Scientist: A loop glutamate sits right beside an exposed isoleucine at this site, putting a charge at the edge of a greasy patch. The target is a bacterial DUF2493 domain-containing protein, and the design is a 67-residue minibinder.

The target sequence is: MIIFFNGGLFLKILVSGSRYYKNYRKILSFLTRMKQKHSEVIVVEGGARGADTLARKACEKLNIKCKEYNANWEKYGRAAGPIRNQQMLDDNDDIEIVAIFHEELNKSKGTKDMLKRARKANKEIVKFN

The starting binder is: MDRFALSDEEIEALLQDQEAFRRFLRALKAEAKRLGGEEGERLERRRFRYRRFWRRSIQRDADELDQ

Predicted complex (target, then binder):
Amino acid sequence: MIIFFNGGLFLKILVSGSRYYKNYRKILSFLTRMKQKHSEVIVVEGGARGADTLARKACEKLNIKCKEYNANWEKYGRAAGPIRNQQMLDDNDDIEIVAIFHEELNKSKGTKDMLKRARKANKEIVKFN
Amino acid sequence: MDRFALSDEEIEALLQDQEAFRRFLRALKAEAKRLGGEEGERLERRRFRYRRFWRRSIQRDADELDQ
């Protein structure tokens, strides 16, 4: 016997991945599925090239609210990415899924940084090639 | 009666409606917080176990899209 509790839910998904990720169709398909299975979806992404930009474009096509967090490279230099990654998690403690899109995880420091932070925050992580 | 105890079969059945599954997980989290102590920690470990079923379900869907 399963006990259900009612209430409206947003599914908040953090999308991250390689700045060289090019498989738009996979990101679009994933977000389409999430929108089909959940009444409201919100995406958080980091404004970088690759996975982040493709996620934003997919959100525009699907009419999914997209919260973009750009790194301040001018102010923080090479620390800008990690600072932005942490900010996304700090501002959005209700993220339920971190979806990572890249072809070769071990070759992306930025993606590894996001993965490390998501694990520390006890987020569910789903990886796509 | 433990209203949050589910067999693996019941978990998979509930996952057919992922939004309902997420509501169930939120209720479990709230109860764990309300109880606290060892019982609360036991419910949190259960919540993490059930949440992994959800993650695997999402991954299966993604793998199907790759074919």
């Amino acid at each position: 016997m399963i006990i259900f509790f009612n209430g409206g839910l947003f599914l908040k998904i953090l999308v991250s991945g390689s700045r060289y990720y090019k498989n738009y169709r996979k990101i679009l398909s994933f977000l389409t599925r999430m929108k089909q299975k959940h009444s409201e979806v919100i995406v958080v992404e980091g404004g970088a090239r690759g996975a982040d930009t493709l996620a934003r474009k997919a959100c525009e096509k699907l009419n999914i609210k997209c919260k973009e967090y750009n790194a301040n490279w001018e102010k923080y230099g090479r620390a800008a990415g990690p600072i932005r990654n942490q900010q996304m998690l700090d501002d959005n403690d209700d993220i339920e899924i971190v979806a990572i899109f890249h072809e070769e995880l071990n070759k992306s420091k930025g993606t590894k940084d996001m993965l490390k932070r998501a694990r520390k925050a006890n987020k569910e992580i789903v990886k796509f090639n | 009666m433990d209203r949050f105890a589910l067999s693996d079969e019941e978990i998979e059945a509930l996952l057919q409606d992922q939004e309902a599954f997420r509501r169930f997980l939120r209720a479990l989290k709230a109860e764990a917080k309300r109880l606290g102590g060892e019982e609360g920690e036991r419910l949190e470990r259960r919540r993490f176990r059930y949440r992994r079923f959800w993650r695997r379900s999402i991954q299966r869907d993604a793998d199907e899209l790759d074919q």

How do they meet?

Colleague: Every structure and every change in binding here is a computed prediction, unconfirmed by measurement. Your pair is the target's E96 and I97. The binder's third helix lies across them and runs past the target's V126 and F128, while its second helix reaches the target's L9, H38 and S39.

Scientist: What does the binder edit Q18→P do?

Colleague: Computed binding goes down. On the second helix, Q18 touches the target's K37 and hydrogen-bonds to its H38. Proline keeps only the K37 contact, and it may also strain the helix. The starting design remains the running best.

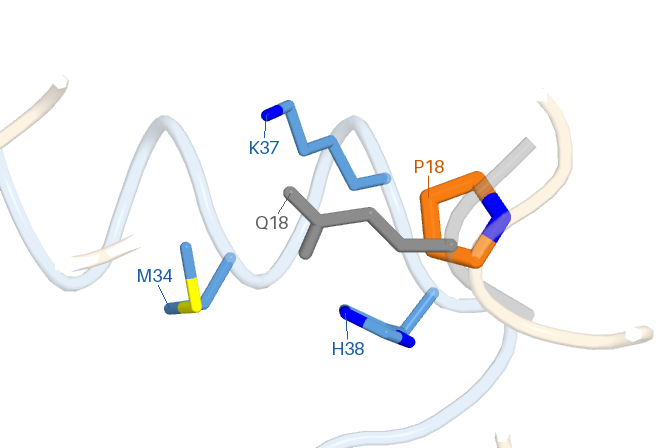
Q18→P near the target's M34, K37 and H38, with the old side chain gray, the new one orange and target residues blue. Throughout, dashed lines are the polar contacts of just the one model drawn; the discussion ignores those that don't recur across predictions.

Scientist: And L6→F, in a binder loop?

Colleague: It is predicted to be tolerated, with no real gain. Neither side chain has a steady contact with the target, so the ring apparently has nothing to grip. Leucine stays.

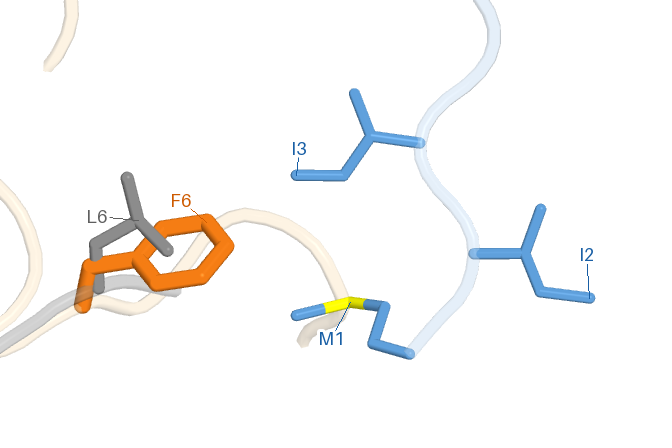
L6→F with the target's M1, I2 and I3.

Scientist: What about W54→K on the third helix?

Colleague: That is predicted to be severely damaging. Tryptophan lies against the target's L11, E96 and I97, and with lysine the binder cannot be placed with confidence. A nearby glutamate might seem to invite a positive charge, but covering the leucine and isoleucine probably matters more. The edit is dropped.

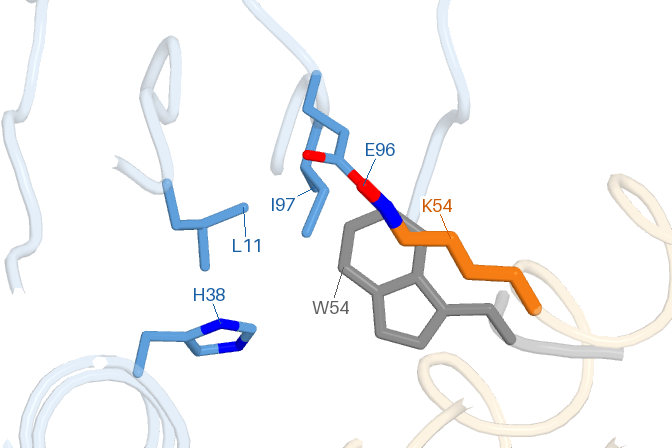
W54→K with the target's L11, H38, E96 and I97.

Scientist: How does I58→V fare, one turn along?

Colleague: Computed binding goes up, and this mutant becomes the running best. Isoleucine touches the target's M34, I97 and V126, whereas valine touches its F30 and V126. The binder's R55 also gains contact with the target's I125, and its Q59 with V126. Although some contacts elsewhere disappear, the smaller side chain may let the helix settle better against that strand.

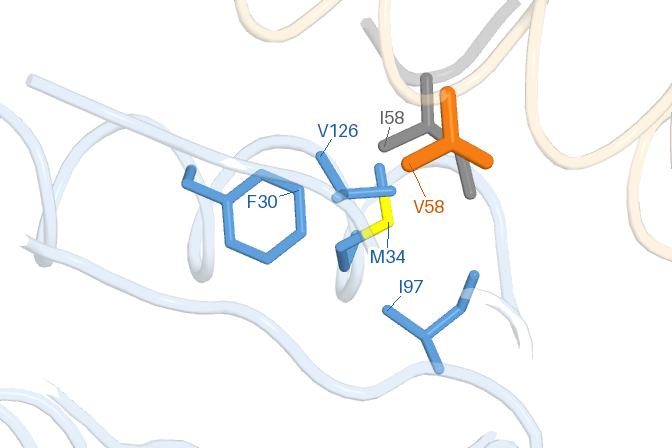
I58→V with the target's F30, M34, I97 and V126.

Scientist: What happens with L14→R on the first helix?

Colleague: It is far superior by the score, and joins V58 in the running best. Leucine touches the target's I2, while arginine has no steady partner. Arginine generally suits a solvent-facing position, but the contacts do not explain this gain.

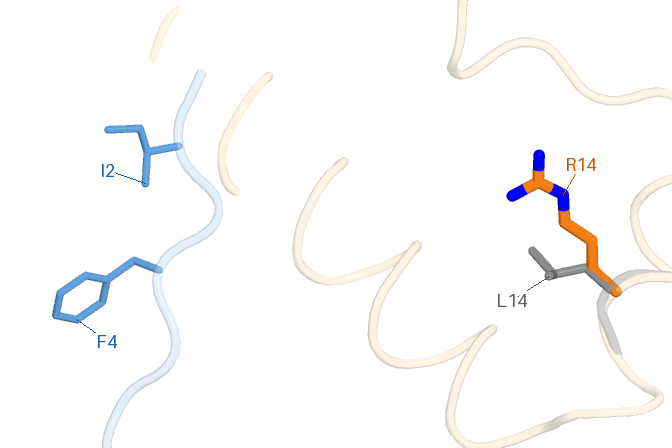
L14→R with the target's I2 and F4.

Scientist: And Q59→L, back on the third helix?

Colleague: It is predicted to weaken binding greatly, so glutamine stays. Both residues rest on the target's V126, but only glutamine hydrogen-bonds to the backbone of its K127. Leucine probably leaves a polar group on that strand without a partner. The binder's R51 also loses its hydrogen bond to the target's N122.

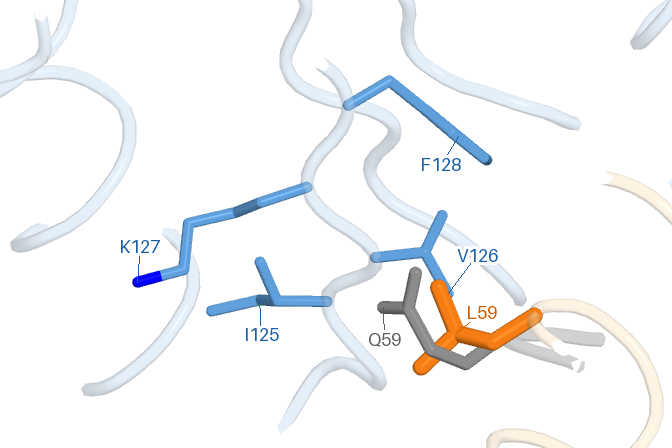
Q59→L with the target's I125, V126, K127 and F128.

Scientist: What comes of R55→Y?

Colleague: This mutant is inferior by the score and is set aside. Arginine lies along the target's E124 and I125, forming a salt bridge with E124. Tyrosine still touches E124 and hydrogen-bonds to the backbone of the target's E96, but it carries no charge. The new bond seemingly cannot make up for the lost ion pair and the loosened hold of the binder's R51.

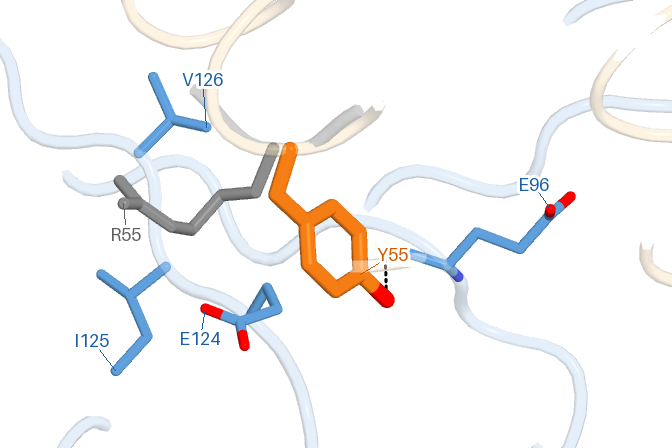
R55→Y with the target's E96, E124, I125 and V126.

Scientist: How about A27→L on the second helix?

Colleague: Computed binding is essentially unchanged. In the running best, this alanine has no lasting contact with the target, and the longer leucine finds none either. Alanine is kept.

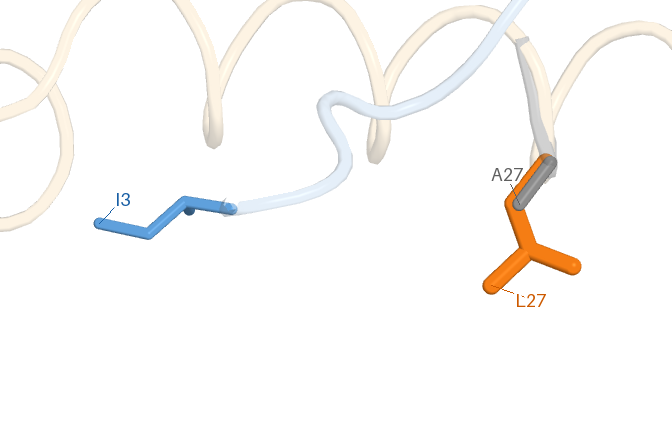
A27→L with the target's I3.

Scientist: And R3→F, near the binder's N-terminus?

Colleague: The edit is predicted to be damaging and is not kept. Neither residue steadily touches the target from this loop, so the contacts offer no explanation.

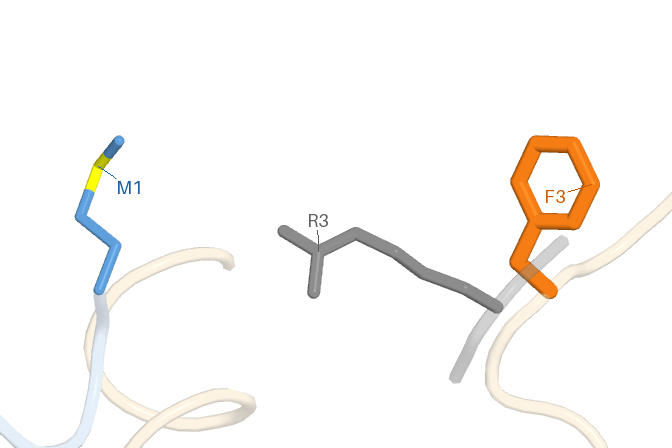
R3→F with the target's M1.

Scientist: What does W54→F do?

Colleague: It is predicted to be advantageous, and enters the running best alongside R14 and V58. Phenylalanine keeps tryptophan's contacts with the target's L11 and I97 but trades E96 for H38. The binder's V58 now reaches I97 too. Unlike lysine, it preserves an aromatic cover for the patch, and the smaller ring may fit more snugly.

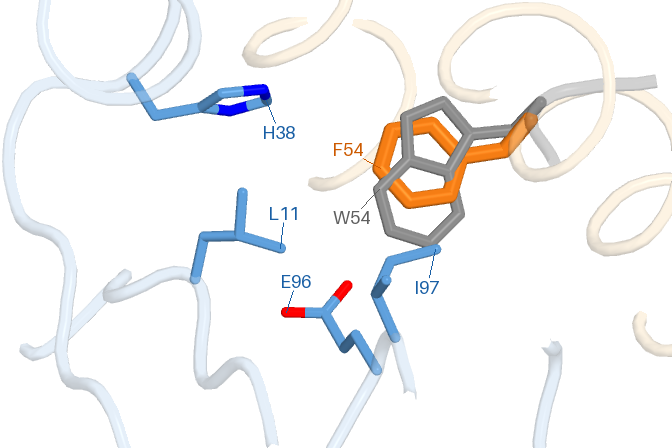
W54→F with the target's L11, H38, E96 and I97.

Scientist: What about D61→A, further along that helix?

Colleague: Computed binding goes down, so aspartate stays. It forms salt bridges with the target's R33 and K37 and touches its M34. Alanine still meets R33, including through a backbone hydrogen bond, but leaving this basic helix face without its acidic partner is the likely cost.

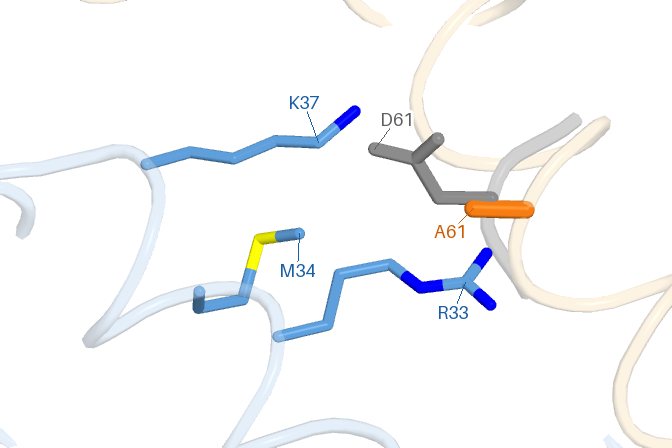
D61→A with the target's R33, M34 and K37.

Scientist: How does R23→N turn out on the second helix?

Colleague: By the score it is about level, and the running best is unchanged. Arginine leans on the target's L9, which the shorter asparagine only grazes. That contact appears to contribute little.

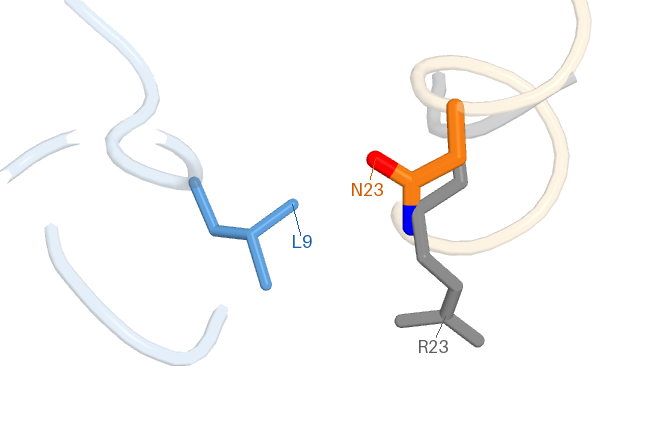
R23→N with the target's L9.

Scientist: And A62→T on the third helix?

Colleague: Computed binding drops sharply, and alanine stays. Alanine sits against the target's F128, while threonine also reaches its S29 and F30. Meanwhile the binder's V58 loses the target's I97, and its D61 loses M34 and the salt bridge to R33. The branched, polar side chain probably crowds a tight spot and shifts the helix, so touching more residues need not mean fitting better.

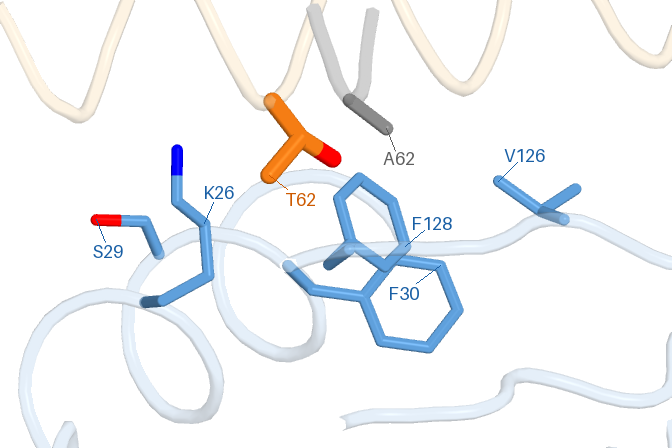
A62→T with the target's K26, S29, F30, V126 and F128.

Scientist: What follows from the binder's R26→F?

Colleague: It is predicted to be tolerated, without an improvement to carry forward. From the second helix, arginine touches the target's L9, hydrogen-bonds to the backbone of F10 and forms a salt bridge with E96. Phenylalanine keeps none of this. Perhaps those interactions are dispensable because the binder's R22 also engages F10 and E96.

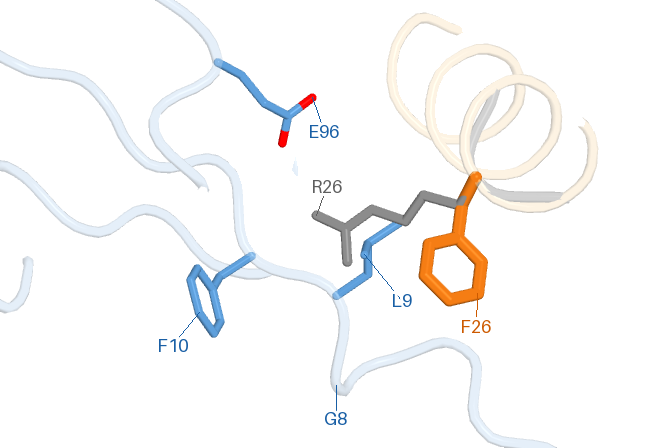
R26→F with the target's G8, L9, F10 and E96.

Scientist: What about F54→K?

Colleague: This mutant is far inferior by the score and is discarded. Phenylalanine nestles against the target's L11, H38 and I97, and lysine again leaves no reliable model of the complex. Losing either ring to lysine has the same effect, which suggests that this position anchors the interface through nonpolar contact.

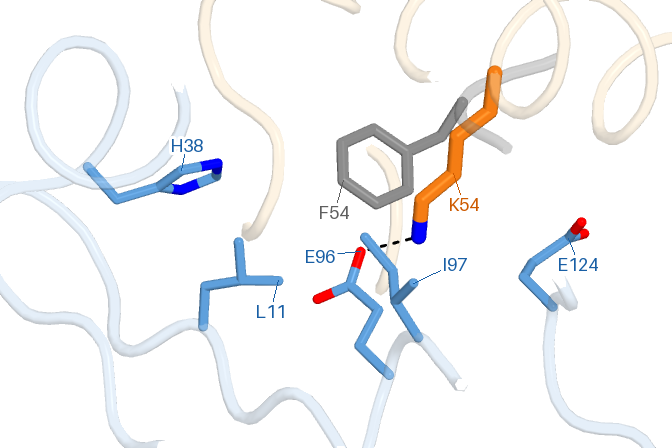
F54→K with the target's L11, H38, E96, I97 and E124.

Scientist: And R51→W, one turn earlier?

Colleague: Computed binding goes down a long way, so arginine remains. It hydrogen-bonds to the backbone of the target's N122 and forms a salt bridge with its E124. Tryptophan lies against the target's E96 and E124 but makes neither bond. A bulky neutral ring seems a poor match for this acidic edge.

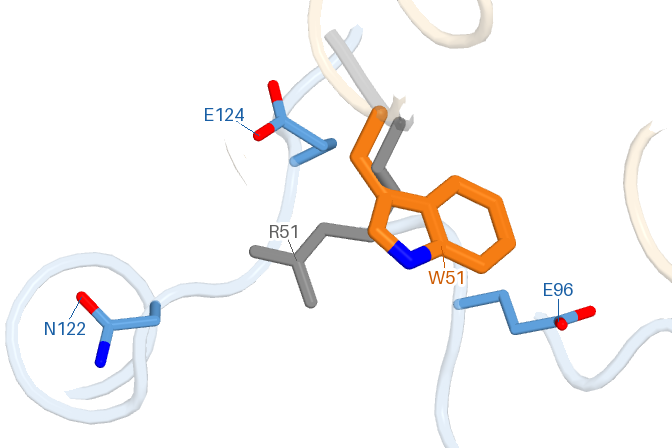
R51→W with the target's E96, N122 and E124.

Scientist: What does R23→G do?

Colleague: It is predicted to leave binding about the same and is not adopted. Glycine gives up the contact with the target's L9, and the binder's R26 loses its bonds to the target's F10 and E96. That fits the earlier signs that neither binder arginine is essential.

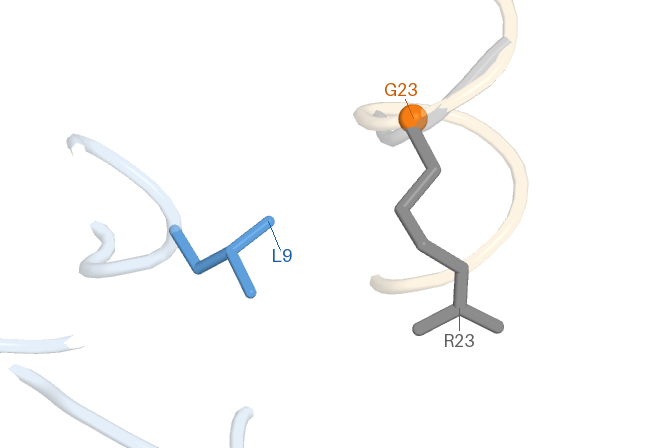
R23→G with the target's L9.

Scientist: And F48→Y on the third helix?

Colleague: Computed binding holds steady. Either ring only brushes the target's N122, and the added hydroxyl gains no evident partner, so phenylalanine stays.

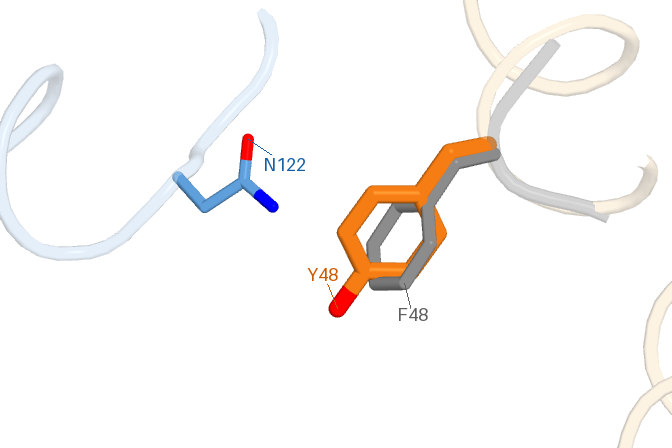
F48→Y with the target's N122.

Scientist: Which design comes out best overall?

Colleague: The one carrying L14→R, W54→F and I58→V. It is far superior to the start by the score, and its interface is modelled with confidence.

Its sequence is: MDRFALSDEEIEARLQDQEAFRRFLRALKAEAKRLGGEEGERLERRRFRYRRFFRRSVQRDADELDQ

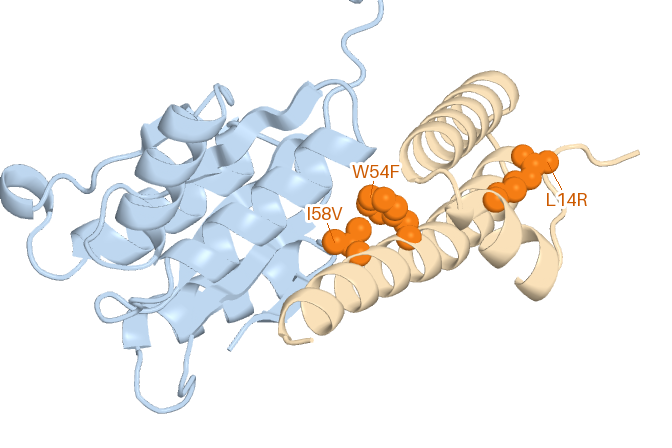
The final complex, with the target pale blue, the binder pale orange and the side chains that differ from the start as orange spheres.

Scientist: So what does this target want from a binder?

Colleague: The predictions favor a closely fitted third helix with a nonpolar center. Binder position 54 takes an aromatic ring over the target's L11 and I97, preferably phenylalanine. Position 58 takes a compact valine among the target's F30, M34, I97 and V126, and position 62 a small alanine against its F128.

Around that center, they favor matched polar groups: arginines at 51 and 55 for the target's E124, glutamine at 59 for its K127 backbone, and aspartate at 61 for its R33 and K37. Glutamine at 18 suits the target's H38. Arginine is also preferred at binder positions 3 and 14, for reasons the contacts do not reveal, while positions 6, 23, 26, 27 and 48 tolerate the substitutions tried.

The changes to avoid, going by these predictions, are lysine at 54, threonine at 62, proline at 18, and trading the third helix's salt bridges or side-chain hydrogen bonds to the target backbone for nonpolar contact.